# Mutations in an antibody Fv directed at a DAC domain-containing protein

The binder, an antibody Fv, covered a mixed surface on a DAC domain-containing protein from Gammaproteobacteria: one side of a helix, the neighbouring loops, and strand residues near the end of the sequence. All structures and binding effects described here were computed, not measured.

Target sequence: MFLNVVIDKVNKGLPIGFTGLGIILIDEEIGSLPVSPLLSEIGFQSKLSDAKKIVDFLFSISNVTDERHDGFHIVSQKKGLSKISQYFSPTIPQDFNGTVFDVGARYRTAQYGSLYENVTSVIVVSQKGQISVAKDGCVELIVE

Starting heavy and light chains: VH: EVQLVESGGGLVKPGGSLKLSCAASGFSFSEKQMSWVRQTPEKRLEWVAMIYSSKSKKYYPDSVKGRFTISRDNAKNTLYLQMSSLRSEDTAMYYCARLNVLSKRNYWGQGTLVTVSA VL: DIQMTQSPASQSASLGESVTITCLASQTISDLLAWYQQKPGKSPQLLIYAADNLGDGVPSRFSGSGSGTKFSFKISSLQAEDFVSYYCQQQYLPNVTFGGGTKLEIK

Residues are numbered sequentially along each chain, not by an antibody convention. Each mutant was built on, and compared with, the best design so far, called the reference.

## Heavy R98Q

Heavy R98, in CDR-H3, formed a salt bridge with target D136. The R98Q mutant was expected to bind far less tightly than the reference. It had no reliable pose, plausibly because neutral glutamine could not replace the charge pairing.

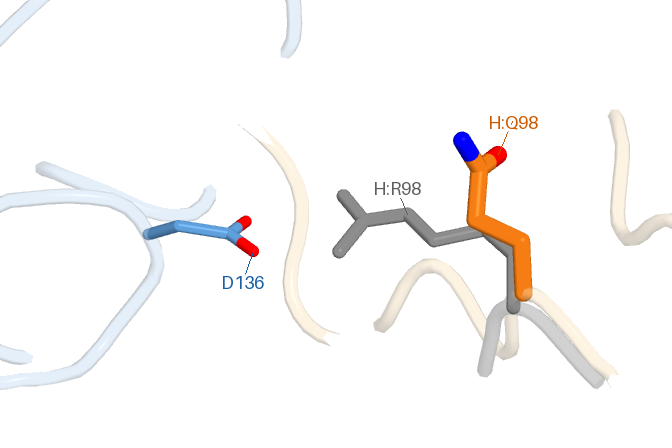
Heavy R98Q near target D136, overlaid on the reference pose, with the old side chain gray, the new one orange and target residues blue. Each close-up shows one of several predicted models, with close polar atoms joined by dashes; the text goes by what most predictions agree on, which may be fewer bonds.

## Heavy K32N and K57Y

Heavy K32 grazed target D136, while heavy K57 lay against target C138 and hydrogen-bonded to the backbone of target V139. Together, the mutations yielded a looser predicted binder. Its placement was uncertain, and the cost could not be assigned to either lysine.

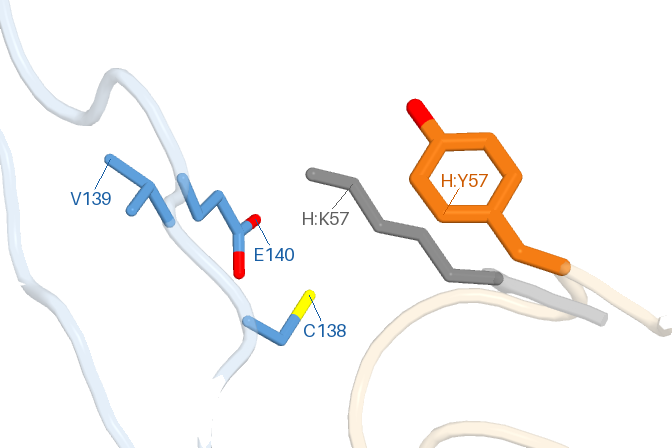
Heavy K57Y beside target C138, V139 and E140.

## Heavy K104R and light Y92T

Heavy K104 just reached target E117, and light Y92 rested on target P93. The pair was predicted to enhance affinity and became the reference. Heavy R104 formed a salt bridge with target E117, perhaps through arginine's broader charged group. Light T92 made only faint contact, but light S30 gained a hydrogen bond to the target I92 backbone and light L93 met target Y112. Either mutation could have contributed.

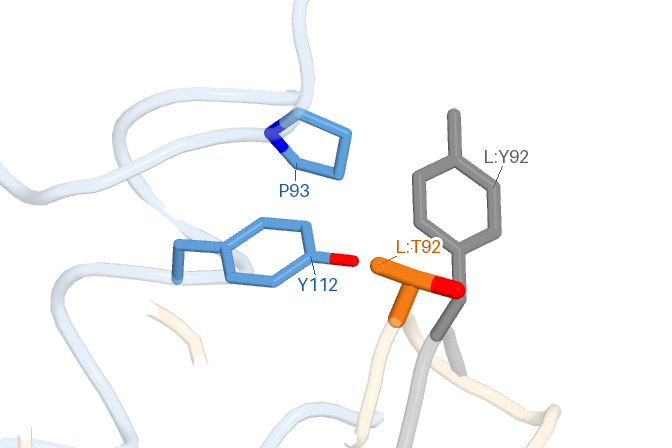
Light Y92T beside target P93 and Y112.

## Heavy K32R and L102G, light D31P

Heavy L102 nestled against target T91, L115 and Y116; heavy K32 and light D31 only brushed target D136 and T91, respectively. In the model, these mutations greatly hindered binding. No dependable pose emerged. Glycine removed a hydrophobic side chain, a likely cost, although proline might also have distorted light CDR-L1.

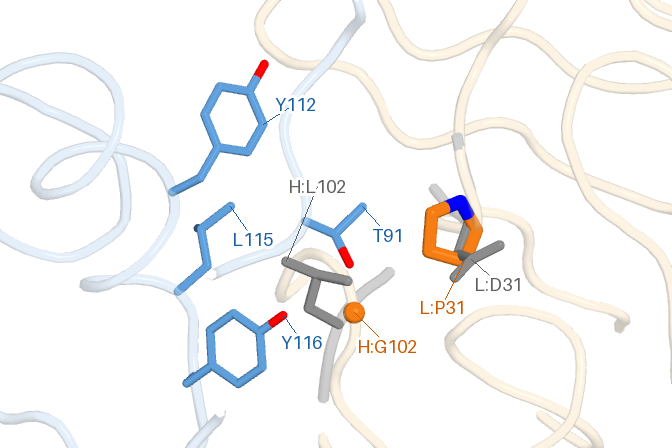
Heavy L102G and light D31P, overlaid on the reference pose, near target T91, Y112, L115 and Y116.

## Heavy Y52F and N100T, light T92V

Heavy Y52 covered target G137 and C138, heavy N100 touched target L115 and hydrogen-bonded to its backbone, and light T92 skimmed target P93 and Y112. What followed the three mutations was severe predicted impairment. The complex could not be placed with confidence. Shorter threonine may have missed the backbone bond, but two hydroxyls were also removed at the other positions.

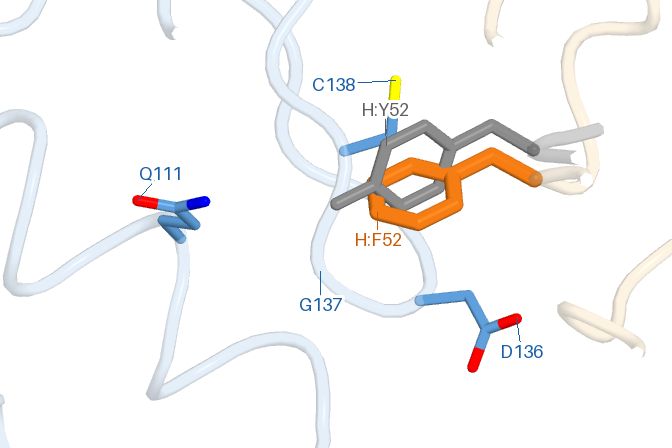
Heavy Y52F with target Q111, D136, G137 and C138.

## Heavy R98K, N100D and L102F

These CDR-H3 residues held target D136 (heavy R98), the target L115 backbone (heavy N100) and the patch around target L115 (heavy L102). In silico, the mutant's affinity declined sharply, and its pose was unreliable. The substitutions looked conservative, yet lysine offers fewer hydrogen bonds, aspartate lacks asparagine's donor, and phenylalanine is bulkier. Any might have been responsible.

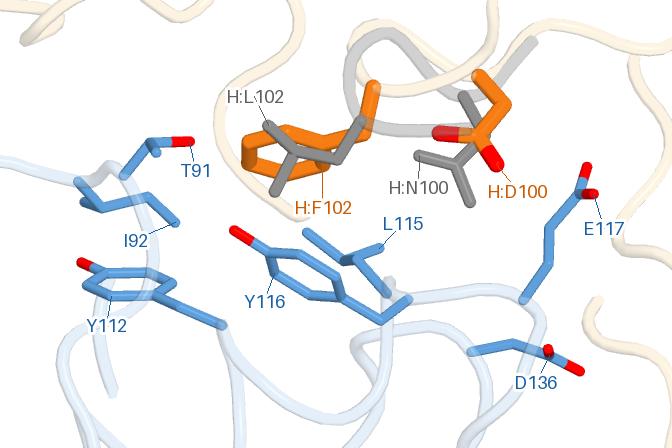
Heavy L102F and N100D among target T91, I92, Y112, L115, Y116, E117 and D136.

## Heavy S54N, light S30G and N53K

Heavy S54 hydrogen-bonded to target E140 and light S30 to the target I92 backbone; light N53 had no stable partner. The mutant was expected to bind more tightly and was carried forward. Heavy N54 kept its bond, light G30 lost its own, and light K53 remained unengaged. New hydrogen bonds joined the heavy R104 backbone to target E117 and light D31 to target T91, suggesting that the gain was indirect.

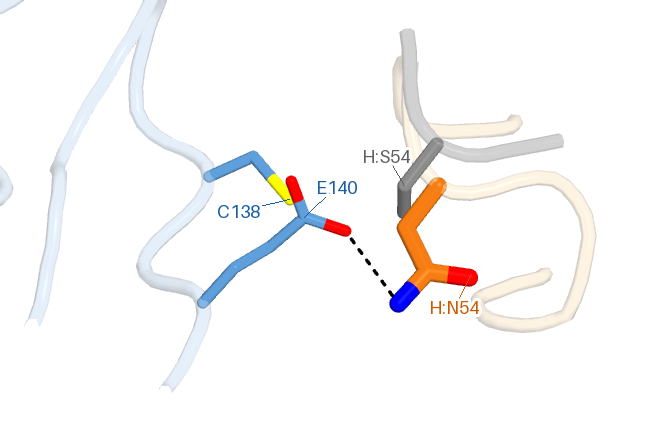
Heavy S54N beside target C138 and E140.

## Heavy E31D and N54R, light L93F

Heavy E31 grazed target K135 and D136, and heavy N54 bonded to target E140. Light L93 fitted among target Q111, Y112, L115 and G137, its backbone bonding to target Y112. The combination yielded a weaker predicted binder. Heavy D31 gained a salt bridge with target K135, but heavy R54 lost the hydrogen bond and light F93 retained only target L115. Heavy Q33 and light L32 also lost contacts. The ring may have fitted poorly, though it was not tested alone.

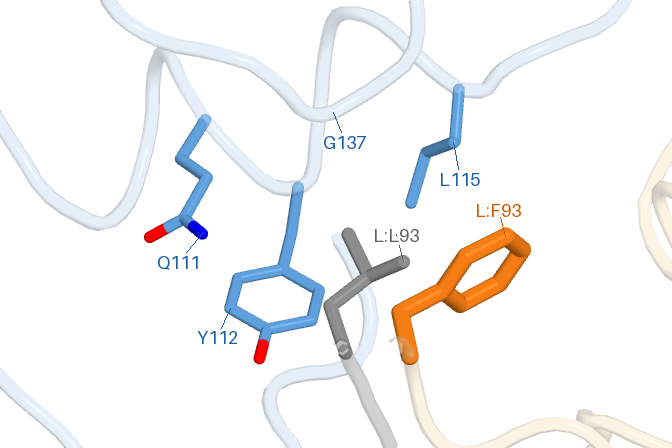
Light L93F with target Q111, Y112, L115 and G137.

## Heavy K32Q and K57Y

Heavy K32 again skimmed target D136, and heavy K57 bonded to the target V139 backbone. The pair was computed to be affinity-neutral and was not retained. Heavy Q32 stayed marginal, while heavy Y57 exchanged the bond for packing against target C138. This cast suspicion on heavy K32N in the earlier pair, although the reference had since changed.

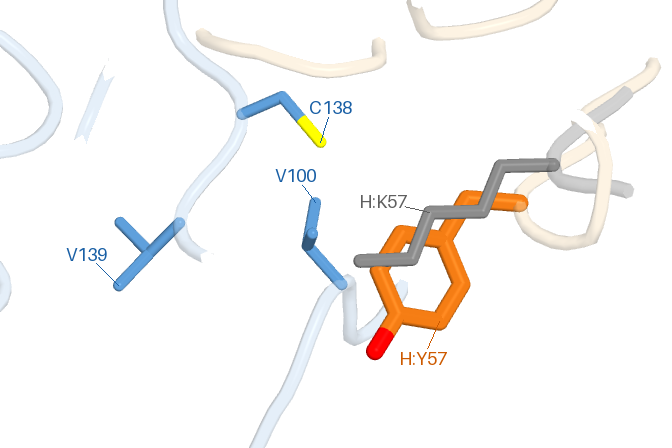
Heavy K57Y near target V100, C138 and V139.

## Heavy Q33F

Heavy Q33 lay against target D136, hydrogen-bonding through its own backbone and also to the target's. For this binder, the mutation was modelled as binding-neutral and was left behind. Phenylalanine preserved the packing and the bond from its own backbone, so the glutamine amide appeared dispensable.

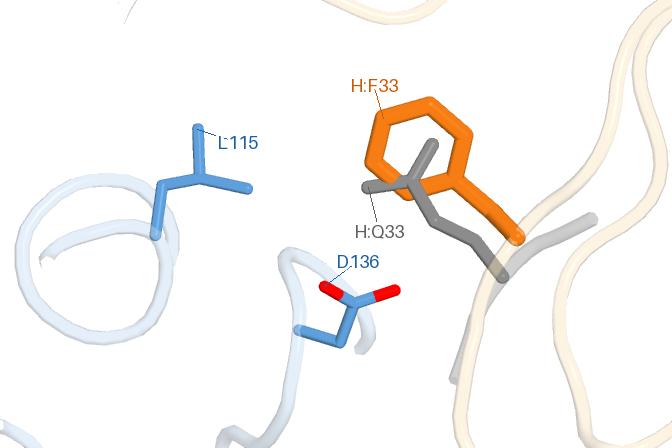
Heavy Q33F beside target L115 and D136.

## Heavy E31Y

Heavy E31 made only glancing contact with target K135 and D136. Its replacement by tyrosine brought a predicted impairment of binding. The contacts, equally faint afterwards, did not explain this; lost long-range attraction to target K135 was one possibility.

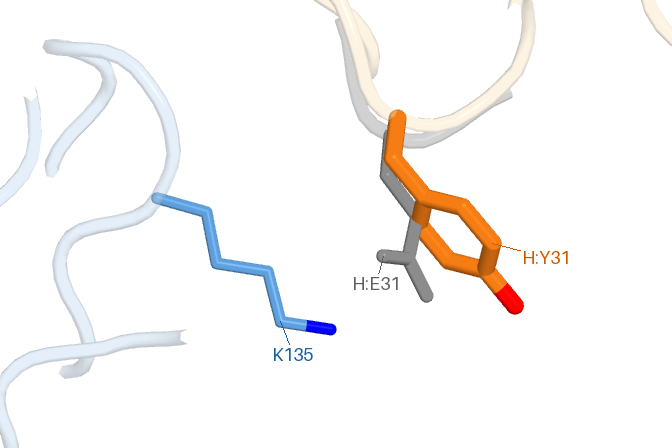
Heavy E31Y near target K135.

## Light P94Q

Light P94, in CDR-L3, had no persistent target contact. In silico, affinity improved, and the mutant became the reference. Glutamine itself only brushed target D95, N97 and V100. However, hydrogen bonds appeared between the backbones of heavy L102 and target E117, from light Q27 to the target Q94 backbone, and from light D31 to target Y116. Heavy N54 and K57 lost their bonds, and light T28 its packing. Removing proline's constraint may have let the interface settle differently.

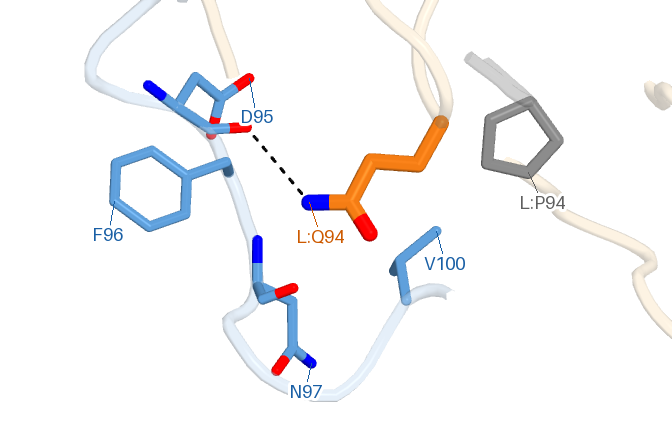
Light P94Q near target D95, F96, N97 and V100.

## Light Q91M

Light Q91 did not engage the target consistently. The mutant was expected to bind about as well as the reference, which stayed in place. Methionine also found no partner. Heavy R105 gained a salt bridge with target E117 while heavy Q33 lost its bond to the target D136 backbone, changes that perhaps cancelled.

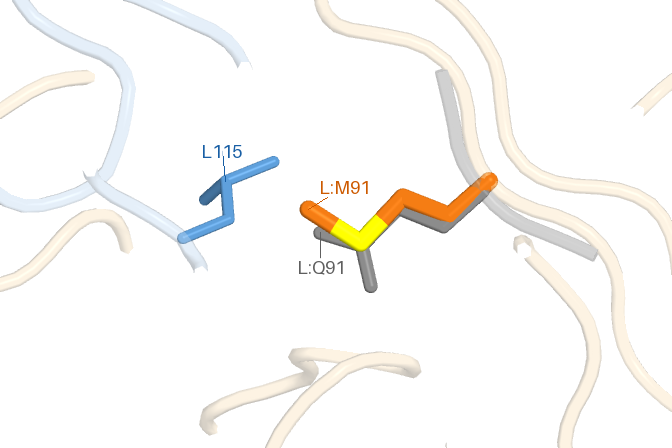
Light Q91M with target L115.

## Heavy N54T and light L93V

Heavy N54 now rested on target C138; light L93 contacted target Q111, Y112 and G137. The mutations yielded a binder of equivalent predicted strength and were not adopted. Heavy T54 touched target C138 and E140. Light V93 traded target G137 for F101 and kept its backbone bond to target Y112, suggesting that a smaller aliphatic residue suited this site too.

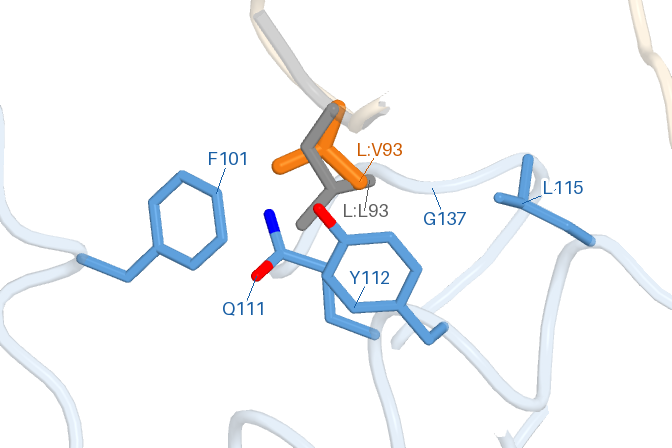
Light L93V among target F101, Q111, Y112, L115 and G137.

## Light N95S

Light N95 had no lasting contact with the target. The mutation was predicted to be affinity-neutral, leaving the reference unchanged. Serine was likewise unengaged, as befits a position outside the interface.

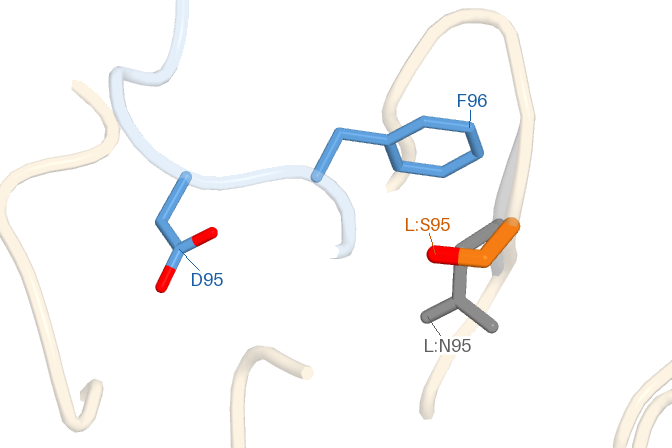
Light N95S with target D95 and F96.

## Heavy S103D

Heavy S103 hydrogen-bonded to target E117. The mutation neither helped nor hindered modelled binding and was set aside. Aspartate placed a like charge beside target E117, but new hydrogen bonds from heavy R105 to that residue's backbone, and from light Y49 to the same glutamate, may have offset the repulsion.

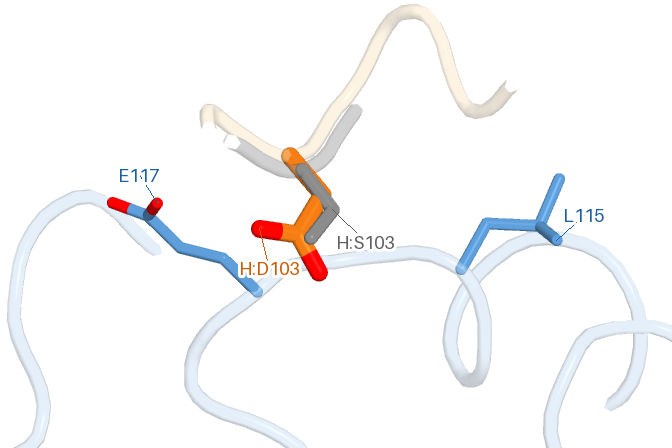
Heavy S103D beside target L115 and E117.

## Heavy N100W

Heavy N100 touched target L115 and bonded to its backbone. With tryptophan there, predicted binding was severely impaired. Both contacts survived, but heavy L102 lost its packing on target L115 and its backbone bond with target E117, and heavy Q33 lost its bond to the target D136 backbone. The large ring probably displaced these residues, and new light-chain contacts did not compensate.

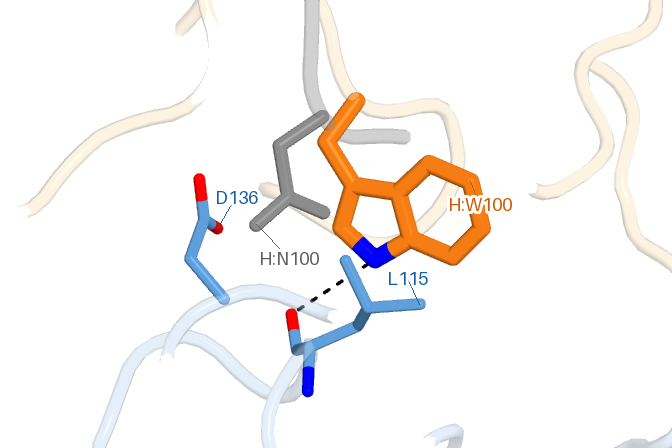
Heavy N100W between target L115 and D136.

## The final design

The best design was the light P94Q mutant, which also carried heavy S54N and K104R and light S30G, N53K and Y92T. It was predicted to bind far better than the starting Fv, with a confidently modelled interface.

Final sequences: VH: EVQLVESGGGLVKPGGSLKLSCAASGFSFSEKQMSWVRQTPEKRLEWVAMIYSNKSKKYYPDSVKGRFTISRDNAKNTLYLQMSSLRSEDTAMYYCARLNVLSRRNYWGQGTLVTVSA VL: DIQMTQSPASQSASLGESVTITCLASQTIGDLLAWYQQKPGKSPQLLIYAADKLGDGVPSRFSGSGSGTKFSFKISSLQAEDFVSYYCQQQTLQNVTFGGGTKLEIK

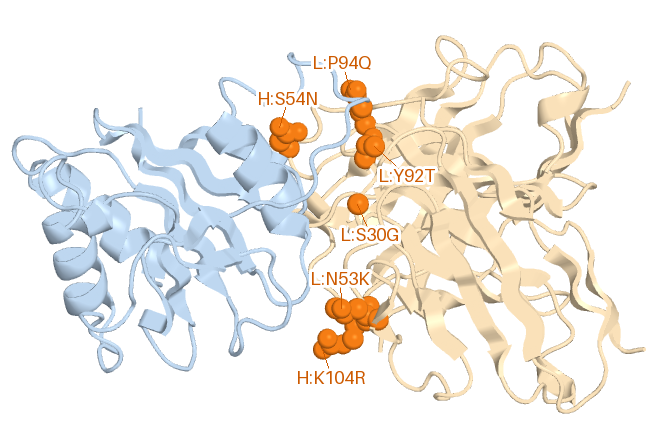
The final complex, with the target pale blue, the binder pale orange and the mutated side chains as orange spheres.

## What the target asked of a binder

The predictions favored a CDR-H3 that paired arginines with two target acids, heavy R98 with D136 and heavy R104 with E117, and met the helix at target L115 through a compact hydrogen-bond donor, heavy N100, and an aliphatic side chain, heavy L102. Around this core, they favored heavy Y52 over target G137 and C138, leucine or valine at light 93 against target Q111 and Y112, and glutamine over proline at light 94. Support for heavy 52, 102 and 104 and light 93 came only from combined mutations.

The clearest changes to avoid were glutamine at heavy 98, tryptophan at heavy 100 and, less severely, tyrosine at heavy 31. Heavy 33, 57 and 103 and light 91 and 95 tolerated the substitutions tried in at least one mutant. Overall, the predictions favored preserving the fit around target L115, E117 and D136 over adding bulk.